Student: I have a target, a cupin 2 conserved barrel domain-containing protein from Rhodospirillales, and an antibody Fv as the starting binder. Numbering runs sequentially along each chain.
Target: MQADLSAAETAYREKARQDGFSDPVEKMVEADRFNAVHTHEETLFLFIQAGQLTVDKADGQVVGTPGKTITVAAGLDHTERAGPEGAMILVSRR
Starting design: VH: EVKLEESGGGLVQAGGSMKLSCVASGFTLGDYWMNWVRQSPEKGLEWVAEILSEDLGGATHYAESVKGRFSISRDDSRSTVYLQMNNLRAEDTGIYYCTRLGNGPGGGTDYWGQGTSVTVSS VL: DIVLTQSPASLAVSPGQRATISCRPSESVLLGGINFLNWFQQKPGQPPKLLIYAASKLASGVPARFTGSGSGTDFSLNIHPMEEDDIAMYFCQQLVGRPYTFGGGTKLEIK

In silico complex, binder last:
Amino acid sequence: MQADLSAAETAYREKARQDGFSDPVEKMVEADRFNAVHTHEETLFLFIQAGQLTVDKADGQVVGTPGKTITVAAGLDHTERAGPEGAMILVSRR
Amino acid sequence: EVKLEESGGGLVQAGGSMKLSCVASGFTLGDYWMNWVRQSPEKGLEWVAEILSEDLGGATHYAESVKGRFSISRDDSRSTVYLQMNNLRAEDTGIYYCTRLGNGPGGGTDYWGQGTSVTVSS
Amino acid sequence: DIVLTQSPASLAVSPGQRATISCRPSESVLLGGINFLNWFQQKPGQPPKLLIYAASKLASGVPARFTGSGSGTDFSLNIHPMEEDDIAMYFCQQLVGRPYTFGGGTKLEIK
Repeated sequence: MQADLSAAETAYREKARQDGFSDPVEKMVEADRFNAVHTHEETLFLFIQAGQLTVDKADGQVVGTPGKTITVAAGLDHTERAGPEGAMILVSRR
Repeated sequence: EVKLEESGGGLVQAGGSMKLSCVASGFTLGDYWMNWVRQSPEKGLEWVAEILSEDLGGATHYAESVKGRFSISRDDSRSTVYLQMNNLRAEDTGIYYCTRLGNGPGGGTDYWGQGTSVTVSS
Repeated sequence: DIVLTQSPASLAVSPGQRATISCRPSESVLLGGINFLNWFQQKPGQPPKLLIYAASKLASGVPARFTGSGSGTDFSLNIHPMEEDDIAMYFCQQLVGRPYTFGGGTKLEIK
């Protein structure tokens, strides 16, 4: 289980680099944080290290659990909500 | 206890400038999305500007009617939101409210100040 | 821009009866299972007061005789039983898309 998560994180970092994303930055998202409908100017490429982050987009929902990635295209309307224990994530951008 | 107190309104001639302040208490300002909303008899309630929470980089957005003329900003150390209004027009006349968006799912515009009156004379 | 059409513009209701106010957005306000629609009450000389958020959730301190319902493009605010203290203007607001917009308001009176 932990070996699988470590391998998933390594794969995420390699894909971020191969696809021209910035170096990933760790971010703590507090428990139950909700951000209403907004956009970003850059495409975000996220990796969930711990906890849960749910992203709702016009084209579908992604429930991010440890080991999962989430991509949010630049200019795409979305919301985000952290689980009851928050989330620890990696964020890369392009 | 959450409170929002606006100030800085008054009478101003068309083409003039004015800066509104909104002092917030009872919460950490940078954790919330803040807005200005104005009200007039002719146009009713009208959203003017927003500044997002610090975790979203404090991004700002404006109604098309004020874009390029108004600027929203935040000073977390003073717990104050500002609206700088330049090149004012008669249609900017109204009561300006500072508002907070709640942090729960669906949010809601949960707190409003008492408003500050802006009159733009021609 | 999402236009919110409220109806009726004015409504008179006898005490104890039901008042129903409609709000119809020109586009859906639903995203991620949440309807980004608020209802406000405004009495003369006062700022708007939040009654309902997320279409149906009651704001803190608001009496249970206020109920919100609907989804997407069709919403209602119900007040039952109607009380004299409910004489006010009522507005809907959407928060799904910028610019955020408000309905034109409904004036509620005692019949």
Where does the binder sit?

Tutor: On a patch of target strands and loops running through K27, E30 to H40, D56 to A58 and D77 to R81. It mixes charge (K27, R33, R81, E30, E80, D56) with greasy or flat surface (F34, A36, V37, H38). On HC, D55 forms a salt bridge with target R33, while W33 and L56 lie against N35 and H38. P105 rests on F34 and R81. On LC, I34 and F36 cover F34, and R98 hydrogen-bonds to the backbone of V37. One caution: the structures and every binding effect we discuss are computed, not measured.

Student: The first variant is HC P105K plus LC G32D, in CDR-H3 and CDR-L1. How does it compare with the starting design?

Tutor: It brings a large predicted loss, so the starting design stays the reference. HC P105 had rested on target F34 and R81, and LC G32 lay only lightly near D56. With both swaps, the model no longer places either residue dependably. A likely reason is like charge: K105 would face R81, and D32 would face D56. The pair doesn't tell us which swap matters more.

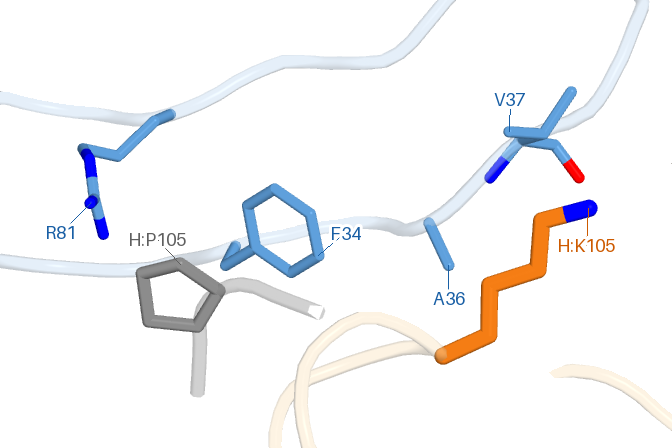
Close-up of HC P105K, laid onto the earlier design's pose, with target F34, A36, V37 and R81; the old side chain is gray, the new one orange and the target's residues blue. The close-ups each come from a single predicted structure, whose polar contacts are dashed; the text follows the consensus of the predictions, so the two can differ.

Student: Next is HC P105W plus LC L95V, in CDR-H3 and CDR-L3. What happens against the starting design?

Tutor: The predicted effect is positive, and this variant becomes the reference. HC W105 lies against target R81, though it gives up P105's contact with F34. Nearby, HC N103 gains a backbone-to-backbone hydrogen bond with F34. LC 95 touches V37 only lightly before and after. An aromatic ring sits well against a positive arginine, which may help here, but the two swaps aren't separated.

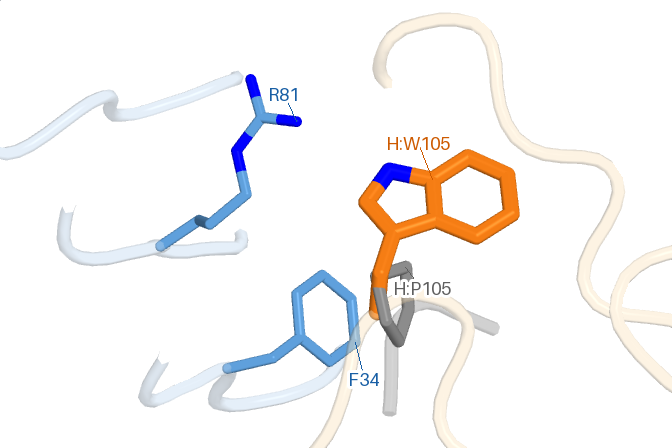
Close-up of HC P105W with target F34 and R81.

Student: Now HC L56G plus LC L31Y, in CDR-H2 and CDR-L1. Does it pass the reference?

Tutor: No, it comes out behind in the prediction, and the reference holds. The two sites pull in opposite directions. HC L56 had covered target N35 and H38; G56 only grazes H40. HC D55 also loses its backbone hydrogen bond to K27, though HC L52 picks up contact with H38. Meanwhile LC Y31 reaches well beyond L31's contact with V37, adding D56, D77, H78 and T79 plus hydrogen bonds to the backbone of A58 and D77. Presumably the missing greasy side chain at HC 56 costs more than Y31 brings, so this isn't a verdict on Y31 itself.

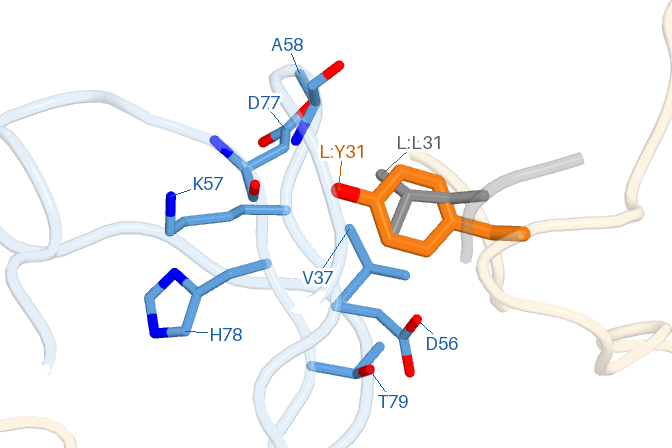
Close-up of LC L31Y with target V37, D56, K57, A58, D77, H78 and T79.

Student: The next variant is HC W105Y plus LC V96L, both in CDR3 loops. How does it fare?

Tutor: It comes out ahead in the prediction and becomes the new reference. HC Y105 meets both target F34 and R81, where W105 met only R81. LC 96 keeps a light touch on V37 either way. Tyrosine still offers an aromatic ring, and the recovered F34 contact is a plausible source of the gain, though V96L could contribute.

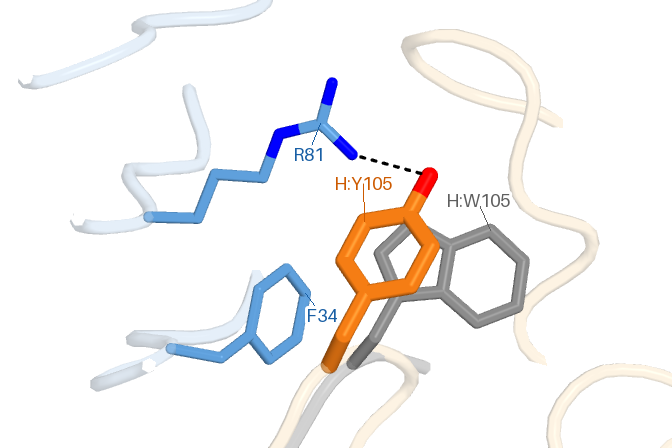
Close-up of HC W105Y with target F34 and R81.

Student: What about HC D55Q plus HC L56R, neighbours in CDR-H2?

Tutor: A large predicted loss; the reference is unchanged. HC D55 had been busy: a salt bridge with target R33, a hydrogen bond to N35 and a backbone hydrogen bond to K27, despite sitting near the like-charged E80. L56 covered N35 and H38. Neither replacement gets a reliable placement. Q55 is neutral, so it can't keep the salt bridge, which probably hurts; how much R56 adds is unknown.

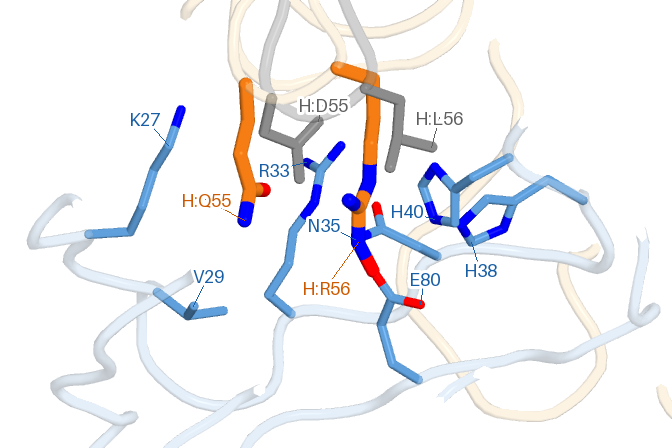
Close-up of HC D55Q and L56R with target K27, V29, R33, N35, H38, H40 and E80.

Student: Then HC Y105N plus LC G32S, in CDR-H3 and CDR-L1?

Tutor: This one falls far behind in the prediction, so the reference stays. HC Y105's contacts with target F34 and R81 and LC G32's faint one with D56 give way to a pose the model can't pin down. Asparagine is small and polar, with no ring to set against F34, and that may be the main problem. S32 can't be cleared or blamed from this pair.

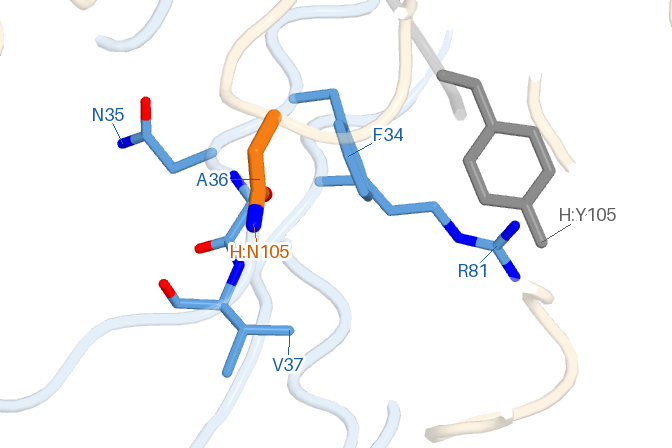
Close-up of HC Y105N, laid onto the earlier design's pose, with target F34, N35, A36, V37 and R81.

Student: Next come HC L52V plus HC L56V, both in CDR-H2. They look like mild changes. Are they?

Tutor: Not in the model: the predicted loss is large, and the reference is kept. HC V56 still covers target N35 and H38, while V52 loses L52's light touch on H38. HC W33 gains contact with V37, but D55 drops its hydrogen bond to N35 and moves away from E80. Valine is smaller than leucine, so a looser fit is possible, yet these contacts don't really account for so large a drop.

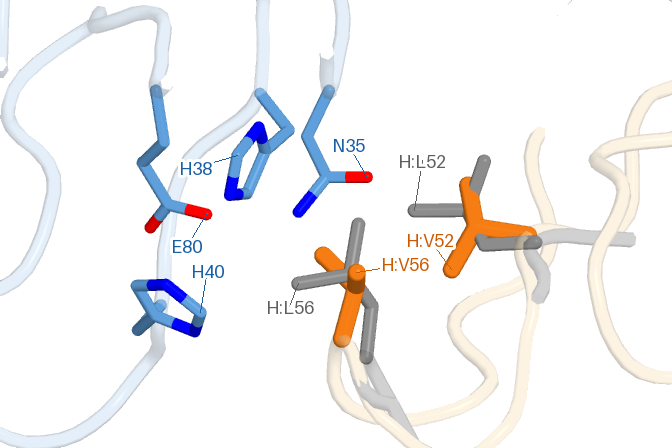
Close-up of HC L52V and L56V with target N35, H38, H40 and E80.

Student: Now HC D31K plus HC N103F, in CDR-H1 and CDR-H3. D31 sits near target E30, doesn't it?

Tutor: It does, yet the variant comes out far behind in the prediction, and the reference stands. HC K31 turns that like-charge pairing into a salt bridge with E30 and keeps the backbone hydrogen bond to R33. HC F103 still lies against R33 but loses N103's backbone-to-backbone hydrogen bond with F34. That lost bond may contribute, though the contacts alone don't explain the size of the drop. A new salt bridge is no guarantee of a better design.

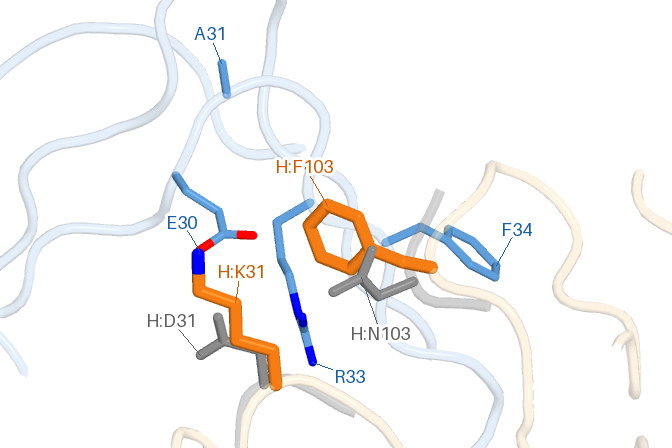
Close-up of HC D31K and N103F with target E30, A31, R33 and F34.

Student: The next variant is LC L31F plus LC L37M, both in CDR-L1. What does the prediction say?

Tutor: A predicted gain, and both swaps carry forward into the new reference. LC L31 met target V37, A58 and H78; F31 keeps those and adds D56, K57, D77 and T79. LC F36 gives up its contact with T79. Position 37 has no steady target contact before or after. Phenylalanine's larger greasy surface is the likely reason, although M37 hasn't been tested alone.

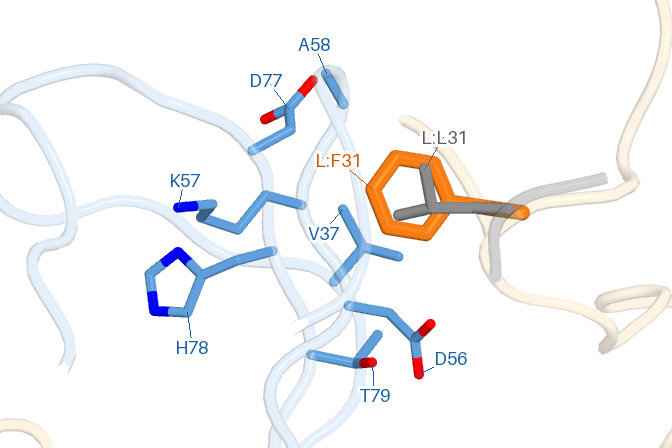
Close-up of LC L31F with target V37, D56, K57, A58, D77, H78 and T79.

Student: And LC F31P plus LC I34E, again in CDR-L1?

Tutor: The predicted effect is strongly negative, so the reference remains. LC P31 keeps only a faint contact with target D56. E34 trades I34's contact with F34 for a salt bridge with R81. The whole pose shifts: HC D55 now pairs with K27 instead of R33, HC S53 loses its hydrogen bond to R33, and HC Y32 engages E30. Losing the broad aromatic contact at LC 31 probably matters, but the shift blurs the cause.

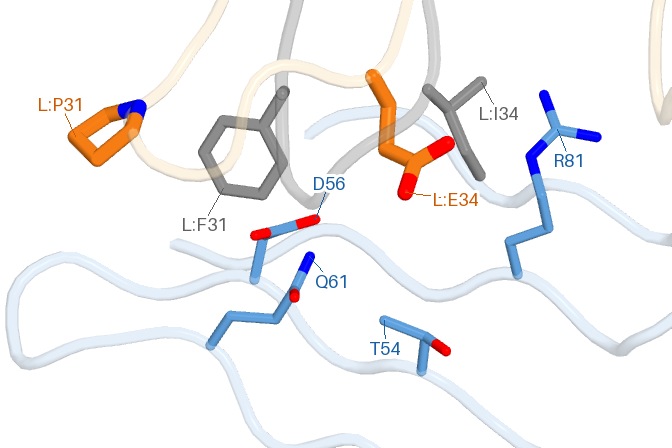
Close-up of LC F31P and I34E, with the old binder laid onto the new pose, and target T54, D56, Q61 and R81.

Student: Next, HC W33L plus HC Y105Q, in CDR-H1 and CDR-H3?

Tutor: It lands far behind in the prediction, and the reference is unchanged. HC W33 had covered target N35, A36 and H38, and Y105 had met F34 and R81. The model gives neither new residue a trustworthy position. Both swaps remove an aromatic ring, a reasonable explanation, but their shares can't be separated.

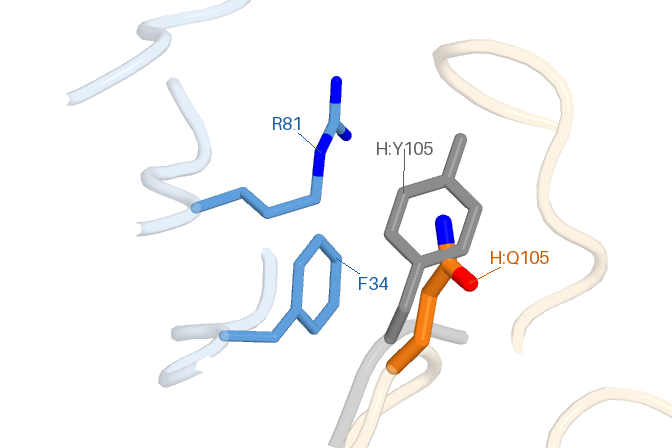
Close-up of HC Y105Q with target F34 and R81.

Student: What does HC D55Y plus LC F36L do, in CDR-H2 and CDR-L1?

Tutor: Another large predicted loss; the reference stays. HC D55 supplies the salt bridge with target R33 and the hydrogen bonds to K27 and N35, while LC F36 covers F34, A36 and V37. Neither site is modelled with confidence after the swaps. Tyrosine carries no negative charge for R33, which likely counts against it. L36 remains greasy, so its part is less clear.

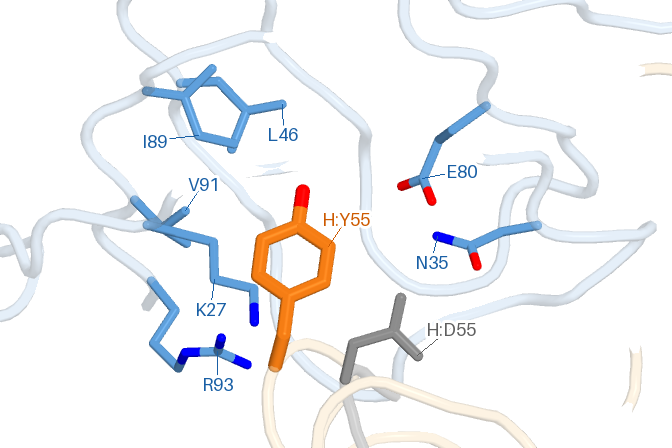
Close-up of HC D55Y with target K27, N35, L46, E80, I89, V91 and R93.

Student: Then HC Y105G plus LC F31I, in CDR-H3 and CDR-L1?

Tutor: The variant trails the reference by a wide margin in the prediction and isn't carried forward. HC Y105's contacts with target F34 and R81, and LC F31's spread from V37 across D56 to A58 and D77 to T79, are replaced by an uncertain pose. Two aromatic rings disappear at once, and glycine leaves no side chain at all, so lost contact surface is the likely reason.

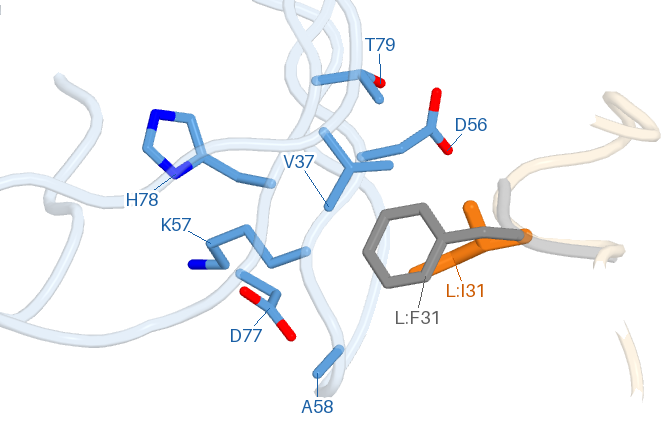
Close-up of LC F31I, laid onto the earlier design's pose, with target V37, D56, K57, A58, D77, H78 and T79.

Student: Now HC L52R plus LC F36D, in CDR-H2 and CDR-L1?

Tutor: A large loss is predicted, leaving the reference in place. HC L52 only brushed target H38, while LC F36 covered F34, A36 and V37. The model can't settle either new residue. Aspartate is small and charged, a poor match for that greasy patch, though R52 may share the blame.

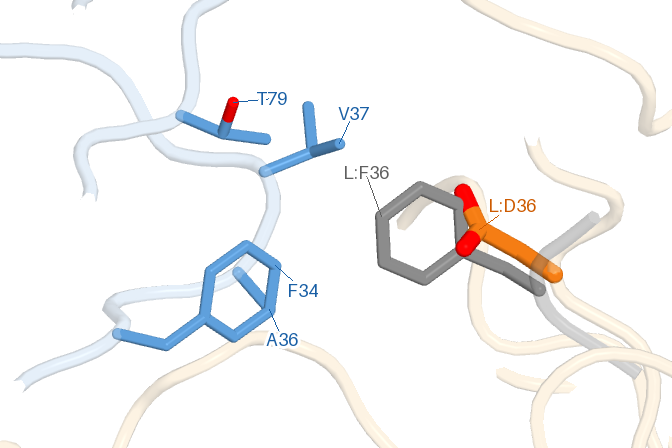
Close-up of LC F36D, laid onto the earlier design's pose, with target F34, A36, V37 and T79.

Student: And HC L52R plus HC L56M, both in CDR-H2?

Tutor: It comes out far behind in the prediction, so the reference survives. HC M56 still covers target N35 and H38, and R52 lightly touches V37, H38 and T39. HC Y105 even gains a hydrogen bond to R81. Against that, HC W33 loses N35, and LC R98 loses its hydrogen bond to the backbone of V37. These losses may matter, but they don't fully explain the size of the result.

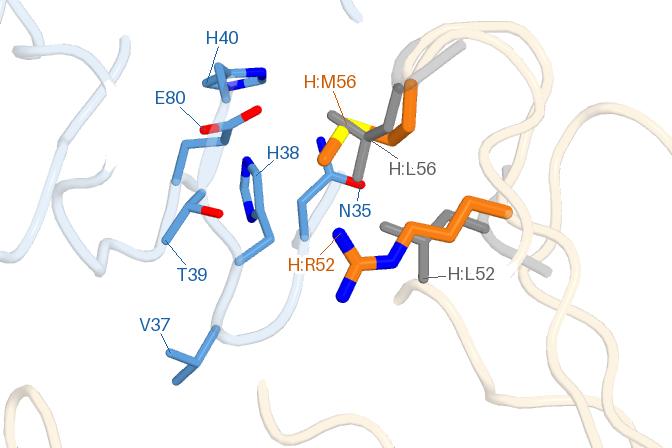
Close-up of HC L52R and L56M with target N35, V37, H38, T39, H40 and E80.

Student: So which design is best overall?

Tutor: The reference carrying HC P105Y and LC L31F, L37M, L95V and V96L. Against the starting design, it shows a large predicted gain, with a confidently modelled interface.
Best design: VH: EVKLEESGGGLVQAGGSMKLSCVASGFTLGDYWMNWVRQSPEKGLEWVAEILSEDLGGATHYAESVKGRFSISRDDSRSTVYLQMNNLRAEDTGIYYCTRLGNGYGGGTDYWGQGTSVTVSS VL: DIVLTQSPASLAVSPGQRATISCRPSESVLFGGINFMNWFQQKPGQPPKLLIYAASKLASGVPARFTGSGSGTDFSLNIHPMEEDDIAMYFCQQVLGRPYTFGGGTKLEIK

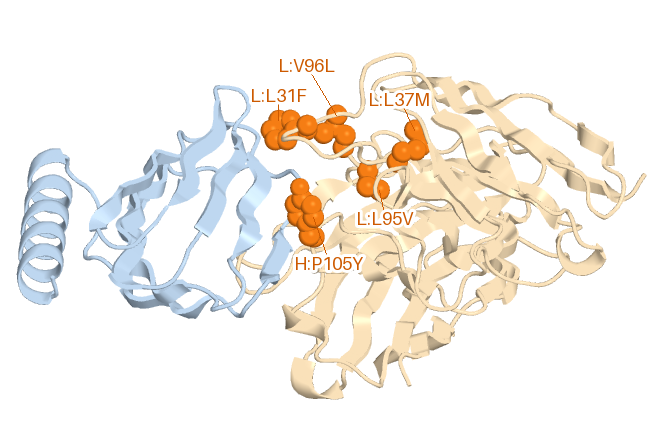
The whole complex, target pale blue and binder pale orange, with the side chains that differ from the start as orange spheres.

Student: What does this target want from a binder, then?

Tutor: The predictions favor an aromatic side chain at HC 105, against target F34 and R81. Y and W both come out ahead there, while K, N, Q and G fall far behind, each alongside another swap. At HC 55, they favor keeping the acidic D for R33; Q and Y both fare badly, again in pairs.

At HC 56, keep leucine over N35 and H38. G and R do poorly, and V and M keep the contacts but lose with position 52 also changed. That makes L52 worth leaving alone too, though no variant isolates it. Keeping W33 is also the safer choice, on the evidence of one paired swap.

On LC, the predictions favor a broad aromatic at 31, reaching from V37 to T79. F is ahead, P and I are far behind in pairs, and Y remains unsettled because it was tried with L56G. Keep I34 and F36 greasy over F34, and G32 as it is; the evidence against changing them also comes from pairs. The swaps at LC 37, 95 and 96 come along with gains, but their own value is unknown.

Above all, avoid trading ring contacts for small or polar side chains, avoid removing the charge that pairs with R33, and don't count on one new salt bridge to rescue a design.